Antibody mutations at the interface with UPF0235 protein S225a_22320

The target is UPF0235 protein S225a_22320 from Candidatus Brocadiales, possibly a single domain of it. The site is a stretch of strands and loops with both hydrophobic and charged side chains.

Target sequence: MIIIREVDGGVIVSVKVQPNASKDRVVGMHADQIKIAVTVAPEKGKANKAVIKVLSRLLGIKNSDIQIISGETSRDKKVFIKNISEEDINRVI

Starting antibody Fv: VH: QVQLLESGAVLARPGTSVKISCKASGFTLTDYTMHWVKQRPGQGLEWIGGNNPRKGKTMYDPKFQGRVTITADTSTSTVFMELSSLRSEDTAVYYCARDNGLSFDYWGQGTLVTVSS VL: DIQMTQSPSSLSASVGDRVTITCKASQDIENGLSWYQQKPEKAPKSLIYYAARLEDGVPSRFSGSGSGTDYTLTISSLQPEDFATYYCLQQYSSRATFGGGTKVEIK

In silico complex, binder last:
Amino acid sequence: MIIIREVDGGVIVSVKVQPNASKDRVVGMHADQIKIAVTVAPEKGKANKAVIKVLSRLLGIKNSDIQIISGETSRDKKVFIKNISEEDINRVI
Amino acid sequence: QVQLLESGAVLARPGTSVKISCKASGFTLTDYTMHWVKQRPGQGLEWIGGNNPRKGKTMYDPKFQGRVTITADTSTSTVFMELSSLRSEDTAVYYCARDNGLSFDYWGQGTLVTVSS
Amino acid sequence: DIQMTQSPSSLSASVGDRVTITCKASQDIENGLSWYQQKPEKAPKSLIYYAARLEDGVPSRFSGSGSGTDYTLTISSLQPEDFATYYCLQQYSSRATFGGGTKVEIK
Repeated sequence: MIIIREVDGGVIVSVKVQPNASKDRVVGMHADQIKIAVTVAPEKGKANKAVIKVLSRLLGIKNSDIQIISGETSRDKKVFIKNISEEDINRVI
Repeated sequence: QVQLLESGAVLARPGTSVKISCKASGFTLTDYTMHWVKQRPGQGLEWIGGNNPRKGKTMYDPKFQGRVTITADTSTSTVFMELSSLRSEDTAVYYCARDNGLSFDYWGQGTLVTVSS
Repeated sequence: DIQMTQSPSSLSASVGDRVTITCKASQDIENGLSWYQQKPEKAPKSLIYYAARLEDGVPSRFSGSGSGTDYTLTISSLQPEDFATYYCLQQYSSRATFGGGTKVEIK
């Protein structure tokens, strides 16, 4: 399964969230997902905001360019990232 | 305050060409694929093509390949569609639309092109 | 080429009815489907993106569902202002394809 799918306008990436971590960061690639650690508990909304912030800092883009499009209440999420290529993701992960 | 403002209605004769415009405001044109969509009177929506500035690509539906040209002028934030060798079946409303990658989220008001002898 | 078969082509319903419109894709489109409402002499309006995501400002009586090849737009309680034609669009391919449309008429 391809973990990064280019669409016209950006990419859709598969993310696995690790809550209750010691710091917010990208852990790495695991299976077919980008694993992201967040310090917050797995509460609705807080983990999602932390995921967006981690990706924003990593890619150097605005929070508004990052949208969770699936799995808002799940550790398994699909995230749309505007105006980013698969190559851009691969450079920083 | 995203807005797509299309050029005015056109009355044209068969065999001629028409070029219509779509001026974008409230966003950076080169961040989005811009599409053109045809709708004949009483008919459904028909995708014509789209210009992707990030990939430097324009894609067309095969039915329009060879008669339609979609271009963009980033200095004026304007997208154009030119349709040549006009026929009566080209009488339609033509919409421009912005593609955010997930949907066509903003549409122009539509440009009526009427082809009559 | 991805073909979108939309059904029904038209329907009549009363205020308060539940309305269901379907689109079937000729291949798996991985939720790369959006729904549009068009009223007479107006531009289409985006209702739903990524199969089930409601656009801002769209009433909650509209919902989208489905996956793979089969997708559904539902209006849970039809209102007079919902008289319109509805279209699905696939964007899984760089060559987008509209469904044929469904005209919804209020009795």

Numbering is sequential along each chain. Binder residues are marked heavy or light, and all others belong to the target. Structures and outcomes alike are computed, not measured, with each effect drawn from a comparison of modelled interfaces. Each mutant is built on the reference, the best design so far, which changes only where stated.

Q: Heavy Tyr32 and Thr33 in CDR-H1 hydrogen-bond to Lys82 and Asp8, respectively. Light Tyr50 and Arg53 in CDR-L2 rest against Ile69, and the arginine pairs with Glu72. How would a mutant with heavy Y32D and T33S plus light Y50N and R53D fare?

A: Likely far worse than the reference, with no reliable pose. Placing an acid near Glu72 and stripping cover from Ile69 are plausible causes, though neither is isolated.

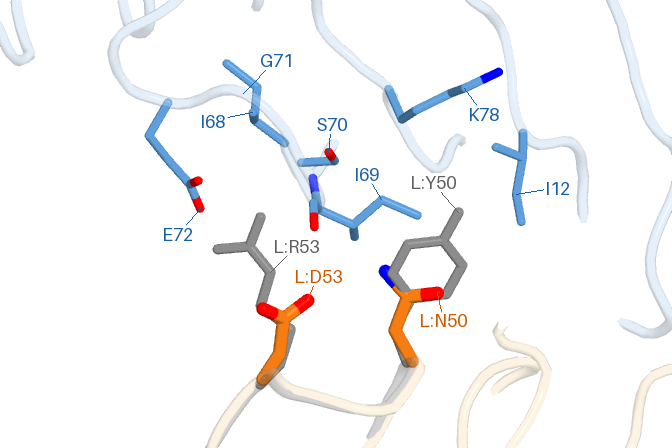
Light R53D and Y50N are overlaid on the reference pose near Ile69 and Glu72, with old side chains gray, new ones orange and target residues blue. Here and below, any dashes link polar atoms that lie close in one sampled model; some don't hold up in repeat predictions, and the text doesn't count them.

Q: Heavy Arg54 in CDR-H2 lies against Asn83 and hydrogen-bonds to its backbone, while light Gly32 in CDR-L1 has no stable contact. Is heavy R54H with light G32L better, worse or a tie?

A: Better, by prediction, and it becomes the reference. Heavy His54 still touches Asn83, and light Leu32 reaches Val7, possibly adding hydrophobic burial. The heavy Asp31 backbone gains hydrogen bonds to Lys82 and Asn83, and heavy Asn52 bonds to the Asp8 backbone. In exchange, heavy Tyr32 loses its bond to Lys82, heavy Lys55 its salt bridge to Glu6, and heavy Leu102 its contact with Ile69.

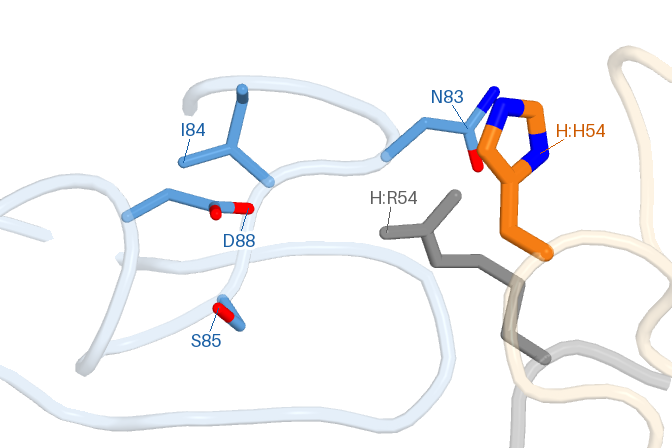
Heavy R54H is shown beside Asn83 and Ile84.

Q: Light Tyr92 in CDR-L3 leans on Arg5 and hydrogen-bonds to it. Does light Y92L reduce affinity?

A: No, predicted affinity stays about the same, and the tyrosine is kept. Leucine still lies against Arg5, suggesting that the hydrogen bond is dispensable.

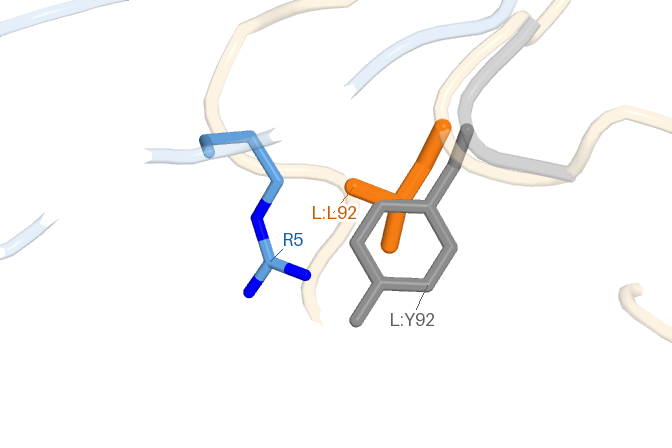
Light Y92L is shown beside Arg5.

Q: Heavy Tyr32 touches Lys82, light Leu32 touches Val7, and light Tyr50 covers Ile12 and Ile69. Light Arg53 bonds to Glu72 and the Ile68 and Ile69 backbone. Does heavy Y32R with light L32I, Y50R and R53N make binding less effective?

A: Yes, far less effective in the model, which finds no dependable pose. The new arginines may suit neither positive Lys82 nor the hydrophobic isoleucines, and asparagine cannot form the Glu72 salt bridge.

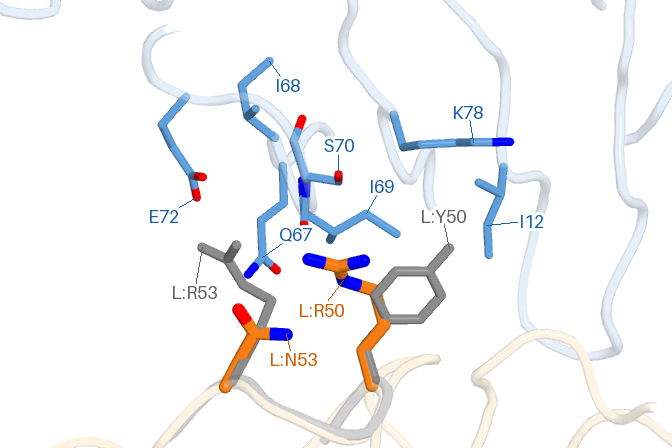
Light Y50R and R53N are overlaid on the reference pose near Ile12, Ile69 and Glu72.

Q: Heavy Leu102 in CDR-H3 sits against Phe80. Were the binder to carry heavy L102I, how would it fare?

A: Likely far worse, and its placement becomes uncertain. Isoleucine is also hydrophobic but branches closer to the backbone, so shape probably matters here.

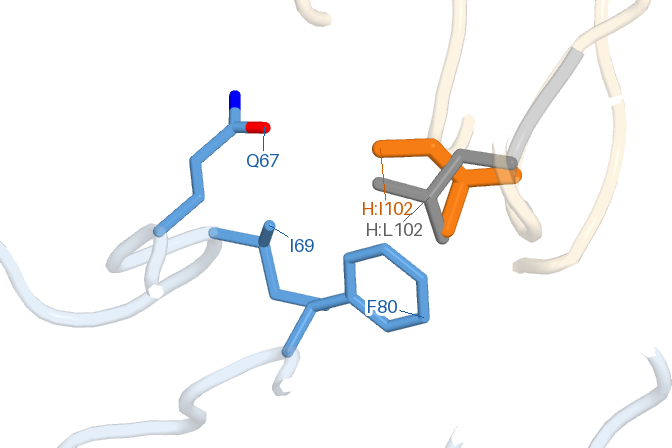
Heavy L102I is shown near Ile69 and Phe80.

Q: Heavy Thr33 hydrogen-bonds to Asp8, and heavy Thr58 has no lasting contact. Light Glu30 and Tyr92 both engage Arg5. Which tag fits heavy T33I and T58I with light E30D and Y92L: better, worse or tie?

A: Better, as computed, and all four carry forward. Heavy Ile33 rests on Asp8, while heavy Ile58 stays off the target. Light Asp30 and Leu92 press against Arg5, with the aspartate preserving the salt bridge. Heavy Lys55 and Lys57 gain salt bridges to Glu6 and Asp8, respectively. Heavy Asn52 loses a bond to Asp8, but heavy Asp99 no longer sits near that like charge. Improved charge pairing may explain the gain, though no single mutation can claim it.

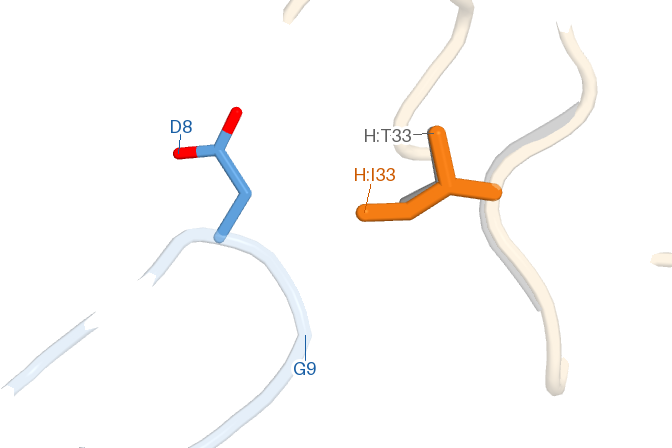
Heavy T33I is shown beside Asp8 and Gly9.

Q: Heavy Gly101 in CDR-H3 just grazes Val7, Gly9 and Phe80. Does heavy G101Q reduce affinity?

A: Yes, predicted affinity falls sharply, and no convincing pose emerges. There may be no room for a side chain, or the loop may need glycine's flexibility.

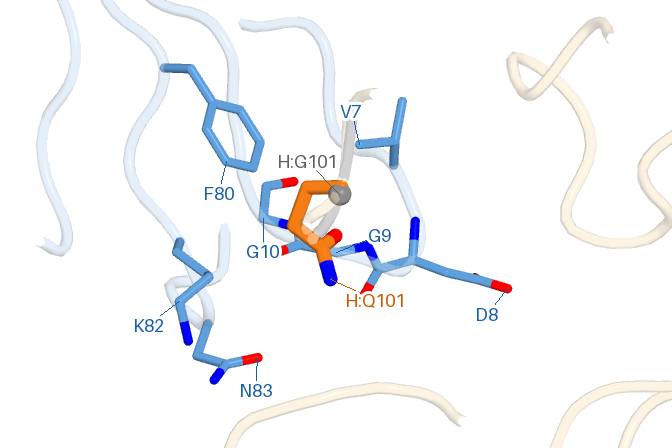
Heavy G101Q is overlaid on the reference pose near Val7, Gly9 and Phe80.

Q: Heavy Ile33 and Asn52 contact Asp8, heavy Gly101 skims Phe80, and light Leu92 meets Arg5. Do heavy I33V, N52S and G101K with light L92R make binding less effective?

A: Yes, much less effective by prediction, and the pose changes. Heavy Lys101 lies against Phe80, while the other new residues make no stable contact. Losing the glycine could be enough, given the glutamine result.

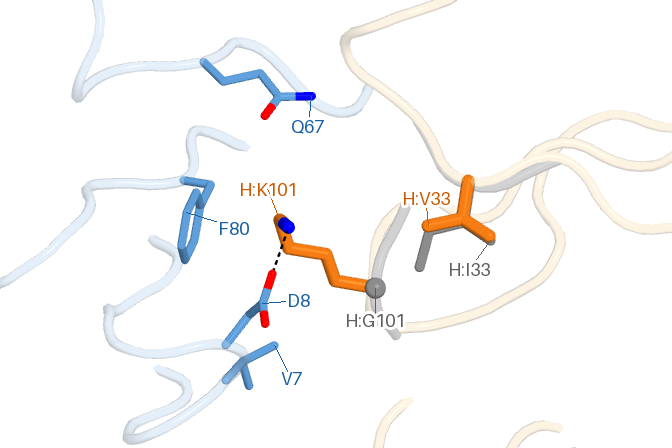
Heavy G101K and I33V are shown near Asp8 and Phe80, with the reference overlaid on the mutant's pose.

Q: Heavy Thr30 in CDR-H1 makes no consistent contact with the target. How would heavy T30I fare?

A: Likely better, and it becomes the reference. The isoleucine makes no consistent contact either, so the contacts do not explain the gain.

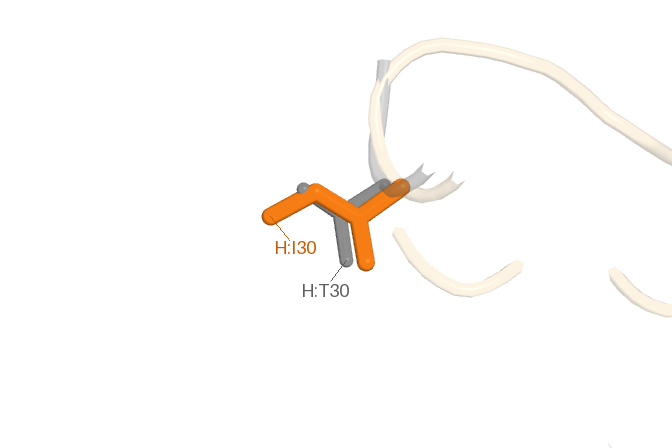
Heavy T30I is shown with no target residue close enough to draw.

Q: Heavy Tyr32 touches Lys82, heavy His54 bonds to the Asn83 backbone, and heavy Lys57 pairs with Asp8. Light Tyr49, in the framework, bonds to Gln67. Are heavy Y32T, H54N and K57Y with light Y49D better, worse or a tie?

A: Far worse, by prediction. Heavy Asn54 and Tyr57 hydrogen-bond to Asn83 and Asp8, but heavy Thr32 and light Asp49 lose touch with the target. The heavy Asp31 backbone bonds also disappear. New contacts elsewhere with Ile69, Arg5 and Gln67 apparently cannot replace the lost aromatic packing and salt bridge.

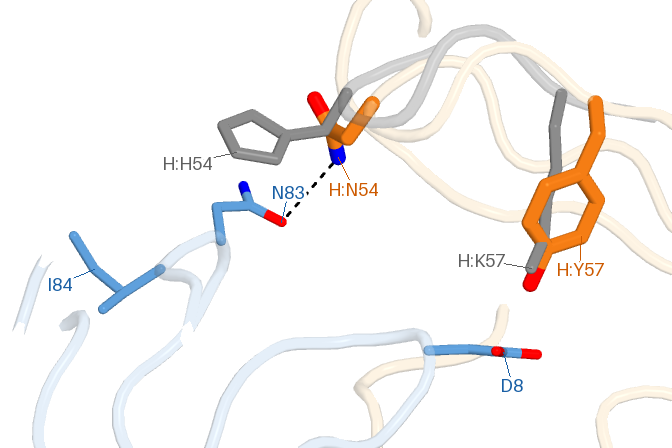
Heavy H54N and K57Y are shown with Asp8 and Asn83.

Q: Heavy Tyr32 meets Lys82, heavy Ile33 and Asn52 meet Asp8, and light Leu32 covers Val7 and Ile12. Do heavy Y32E, I33L and N52S with light L32Y reduce affinity?

A: Yes, modelled affinity drops greatly, and the binder sits differently. Light Tyr32 rests on Arg57 and bonds to its backbone, heavy Glu32 brushes Lys53, and heavy Leu33 and Ser52 have no stable partner. Tyrosine may be too bulky for the Val7 patch, though the heavy mutations could also be responsible.

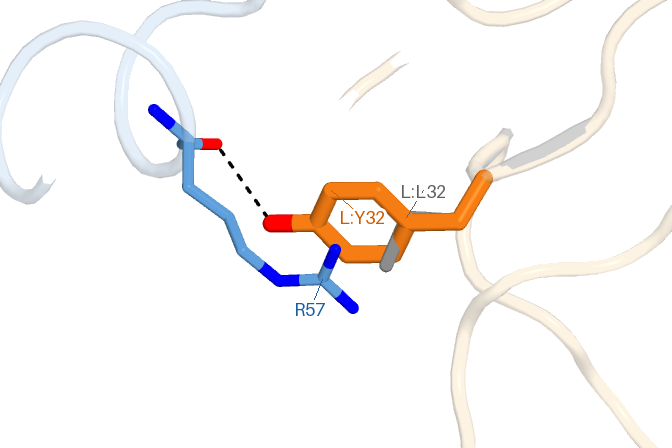
Light L32Y is shown beside Arg57, with the reference overlaid on the mutant's pose.

Q: Neither heavy Phe104 in CDR-H3 nor light Arg95 in CDR-L3 keeps contact with the target. Does heavy F104L with light R95L make binding less effective?

A: No, it is expected to be about equally effective, and the reference stands. Neither leucine engages the target, which may explain the tolerance.

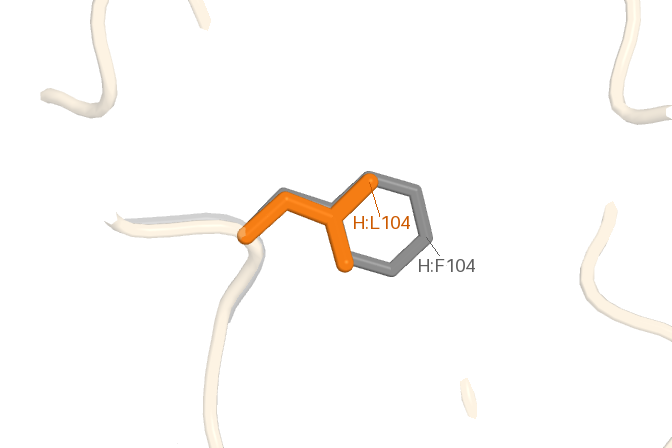
Heavy F104L is shown with no target residue within drawing range.

Q: Heavy His54 holds Asn83, light Asp30 and Leu92 contact Arg5, and light Arg53 bonds to Glu72 and the Ile68 and Ile69 backbone. How would heavy R54H's reversal, H54R, fare together with light D30E, R53K and L92Y?

A: Likely worse than the reference. Light Glu30 and Lys53 keep their salt bridges, but light Lys53 and heavy Arg54 lack the backbone hydrogen bonds, and light Tyr92 only grazes Arg5. Heavy Lys55 also loses a bond to the Val7 backbone. Preserving the salt bridges seems insufficient without the surrounding fit.

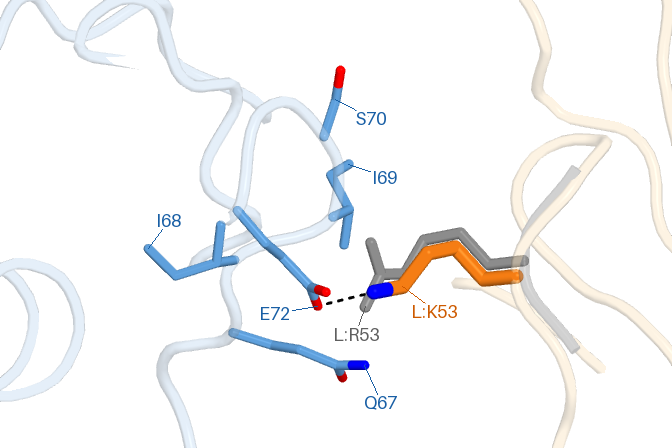
Light R53K is shown with Ile68, Ile69 and Glu72.

Q: In the present reference, heavy Leu102 still rests on Phe80. Is heavy L102I in this background better, worse or a tie?

A: Worse, as modelled. Isoleucine keeps the Phe80 contact and light Tyr50 gains contacts with Ser70 and Lys78, but light Arg53 loses its bond to the Ile69 backbone. The altered branching may disturb the neighbouring fit, consistent with a loss in both backgrounds.

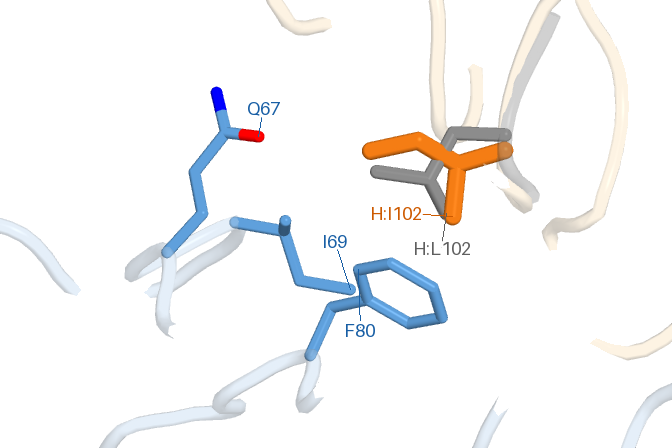
Heavy L102I is shown with Gln67, Ile69 and Phe80.

Q: The heavy Asp31 backbone bonds to Lys82 and Asn83, and heavy Asn52 bonds to the Asp8 backbone. Heavy Leu102 meets Phe80, and light Leu92 meets Arg5. Do heavy D31E, N52D and L102F with light L92Y reduce affinity?

A: Yes, the predicted loss is large, with no trustworthy pose. An acid beside Asp8 and a bulky ring against Phe80 are both possible causes.

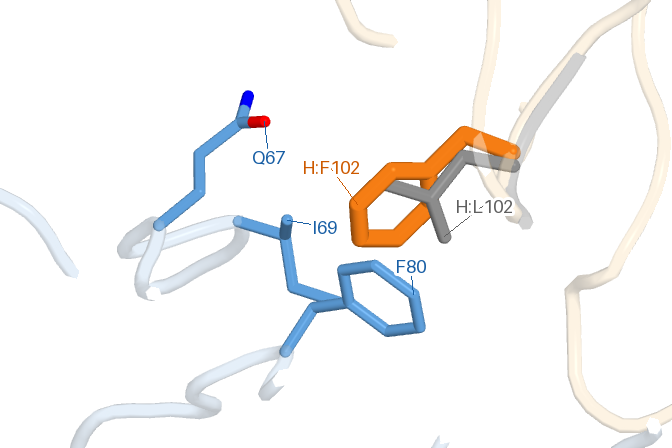
Heavy L102F is overlaid on the reference pose near Ile69 and Phe80.

Q: Light Gln91 in CDR-L3 only brushes Val7. Does light Q91E make binding less effective?

A: Yes, far less effective by prediction. Light Glu91 has no stable contact, and light Leu32 and Tyr50 both lose Ile12. The added charge may be costly to bury, or repelled by nearby Asp8.

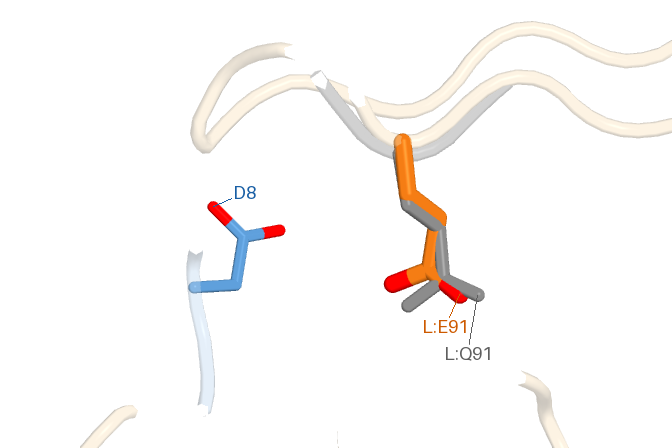
Light Q91E is shown near Asp8.

Q: Heavy Tyr32 and Ile33 lie against Lys82 and Asp8, and light Tyr49 and Leu92 against Gln67 and Arg5, respectively. How would heavy Y32H and I33L with light Y49H and L92W fare?

A: Likely far worse, with no settled placement. The histidines may fall short of the tyrosines' reach, and tryptophan may crowd Arg5, but the effects cannot be separated.

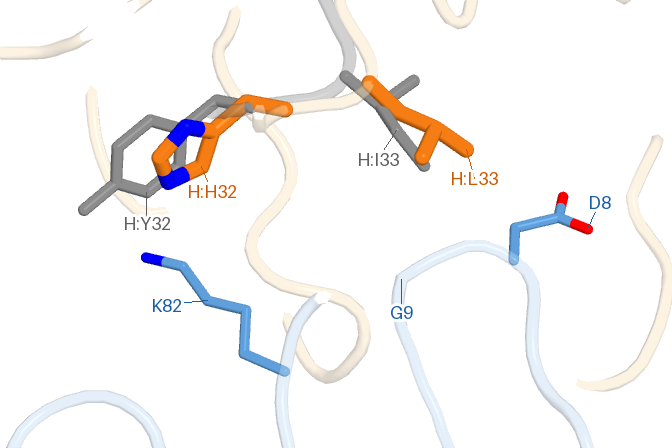
Heavy I33L and Y32H are shown with Asp8, Gly9 and Lys82.

Q: Light Leu32 covers Val7 and Ile12, while light Arg53 engages Ile68, Ile69 and Glu72. Which tag fits light L32P with R53S: better, worse or tie?

A: Much worse, as computed, and no reliable pose is found. Proline may distort CDR-L1, and serine has neither arginine's reach nor its charge.

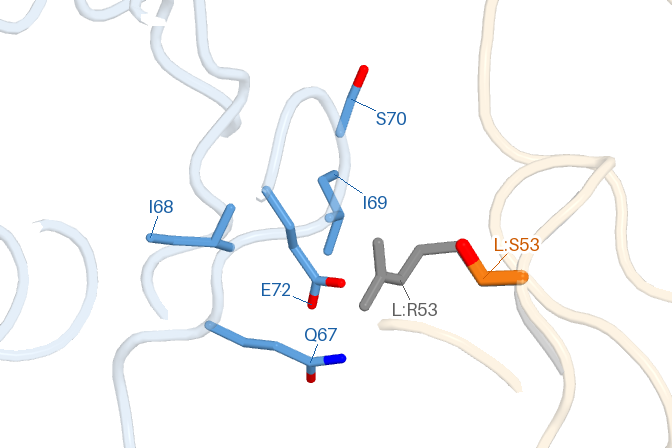
Light R53S is overlaid on the reference pose near Ile68, Ile69 and Glu72.

The best design is the reference established by heavy T30I, and it is predicted to bind far better than the start. It carries heavy T30I, T33I, R54H and T58I with light E30D, G32L and Y92L.

Final design: VH: QVQLLESGAVLARPGTSVKISCKASGFTLIDYIMHWVKQRPGQGLEWIGGNNPHKGKIMYDPKFQGRVTITADTSTSTVFMELSSLRSEDTAVYYCARDNGLSFDYWGQGTLVTVSS VL: DIQMTQSPSSLSASVGDRVTITCKASQDIDNLLSWYQQKPEKAPKSLIYYAARLEDGVPSRFSGSGSGTDYTLTISSLQPEDFATYYCLQQLSSRATFGGGTKVEIK

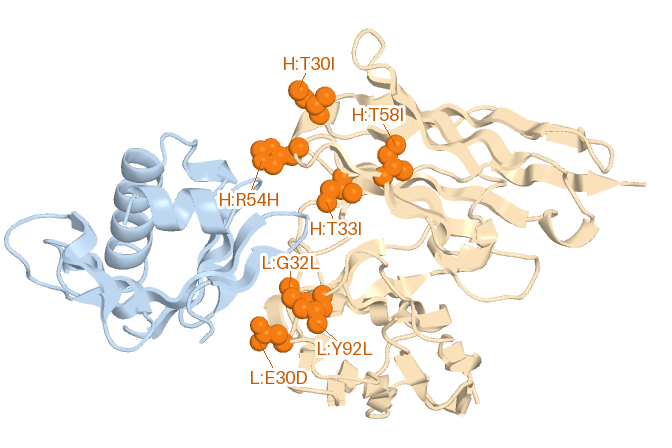
The final complex shows the target in pale blue, the binder in pale orange, and side chains that differ from the start as orange spheres.

For this target, the predictions favor closely fitted hydrophobic contacts: heavy Leu102 on Phe80, light Leu32 on Val7 and Ile12, and light Tyr50 on Ile12 and Ile69. Around these they favor complementary charges, with light Asp30 at Arg5, heavy Lys55 at Glu6, heavy Lys57 at Asp8, and light Arg53 reaching both Glu72 and the nearby backbone. Heavy Asp31, Tyr32 and His54 hold Lys82 and Asn83, heavy Ile33 and Asn52 meet Asp8, and light Tyr49 holds Gln67. Most of these preferences rest on modelled contacts and grouped mutations. Isoleucine at heavy 30 helps on its own for no evident reason, and light 92 accepts leucine or tyrosine.

The predictions most clearly disfavor a long side chain in place of heavy Gly101, isoleucine at heavy 102 and glutamate at light 91. With less certainty, they also argue against replacing light Arg53, heavy Tyr32 or the tyrosines at light 49 and 50.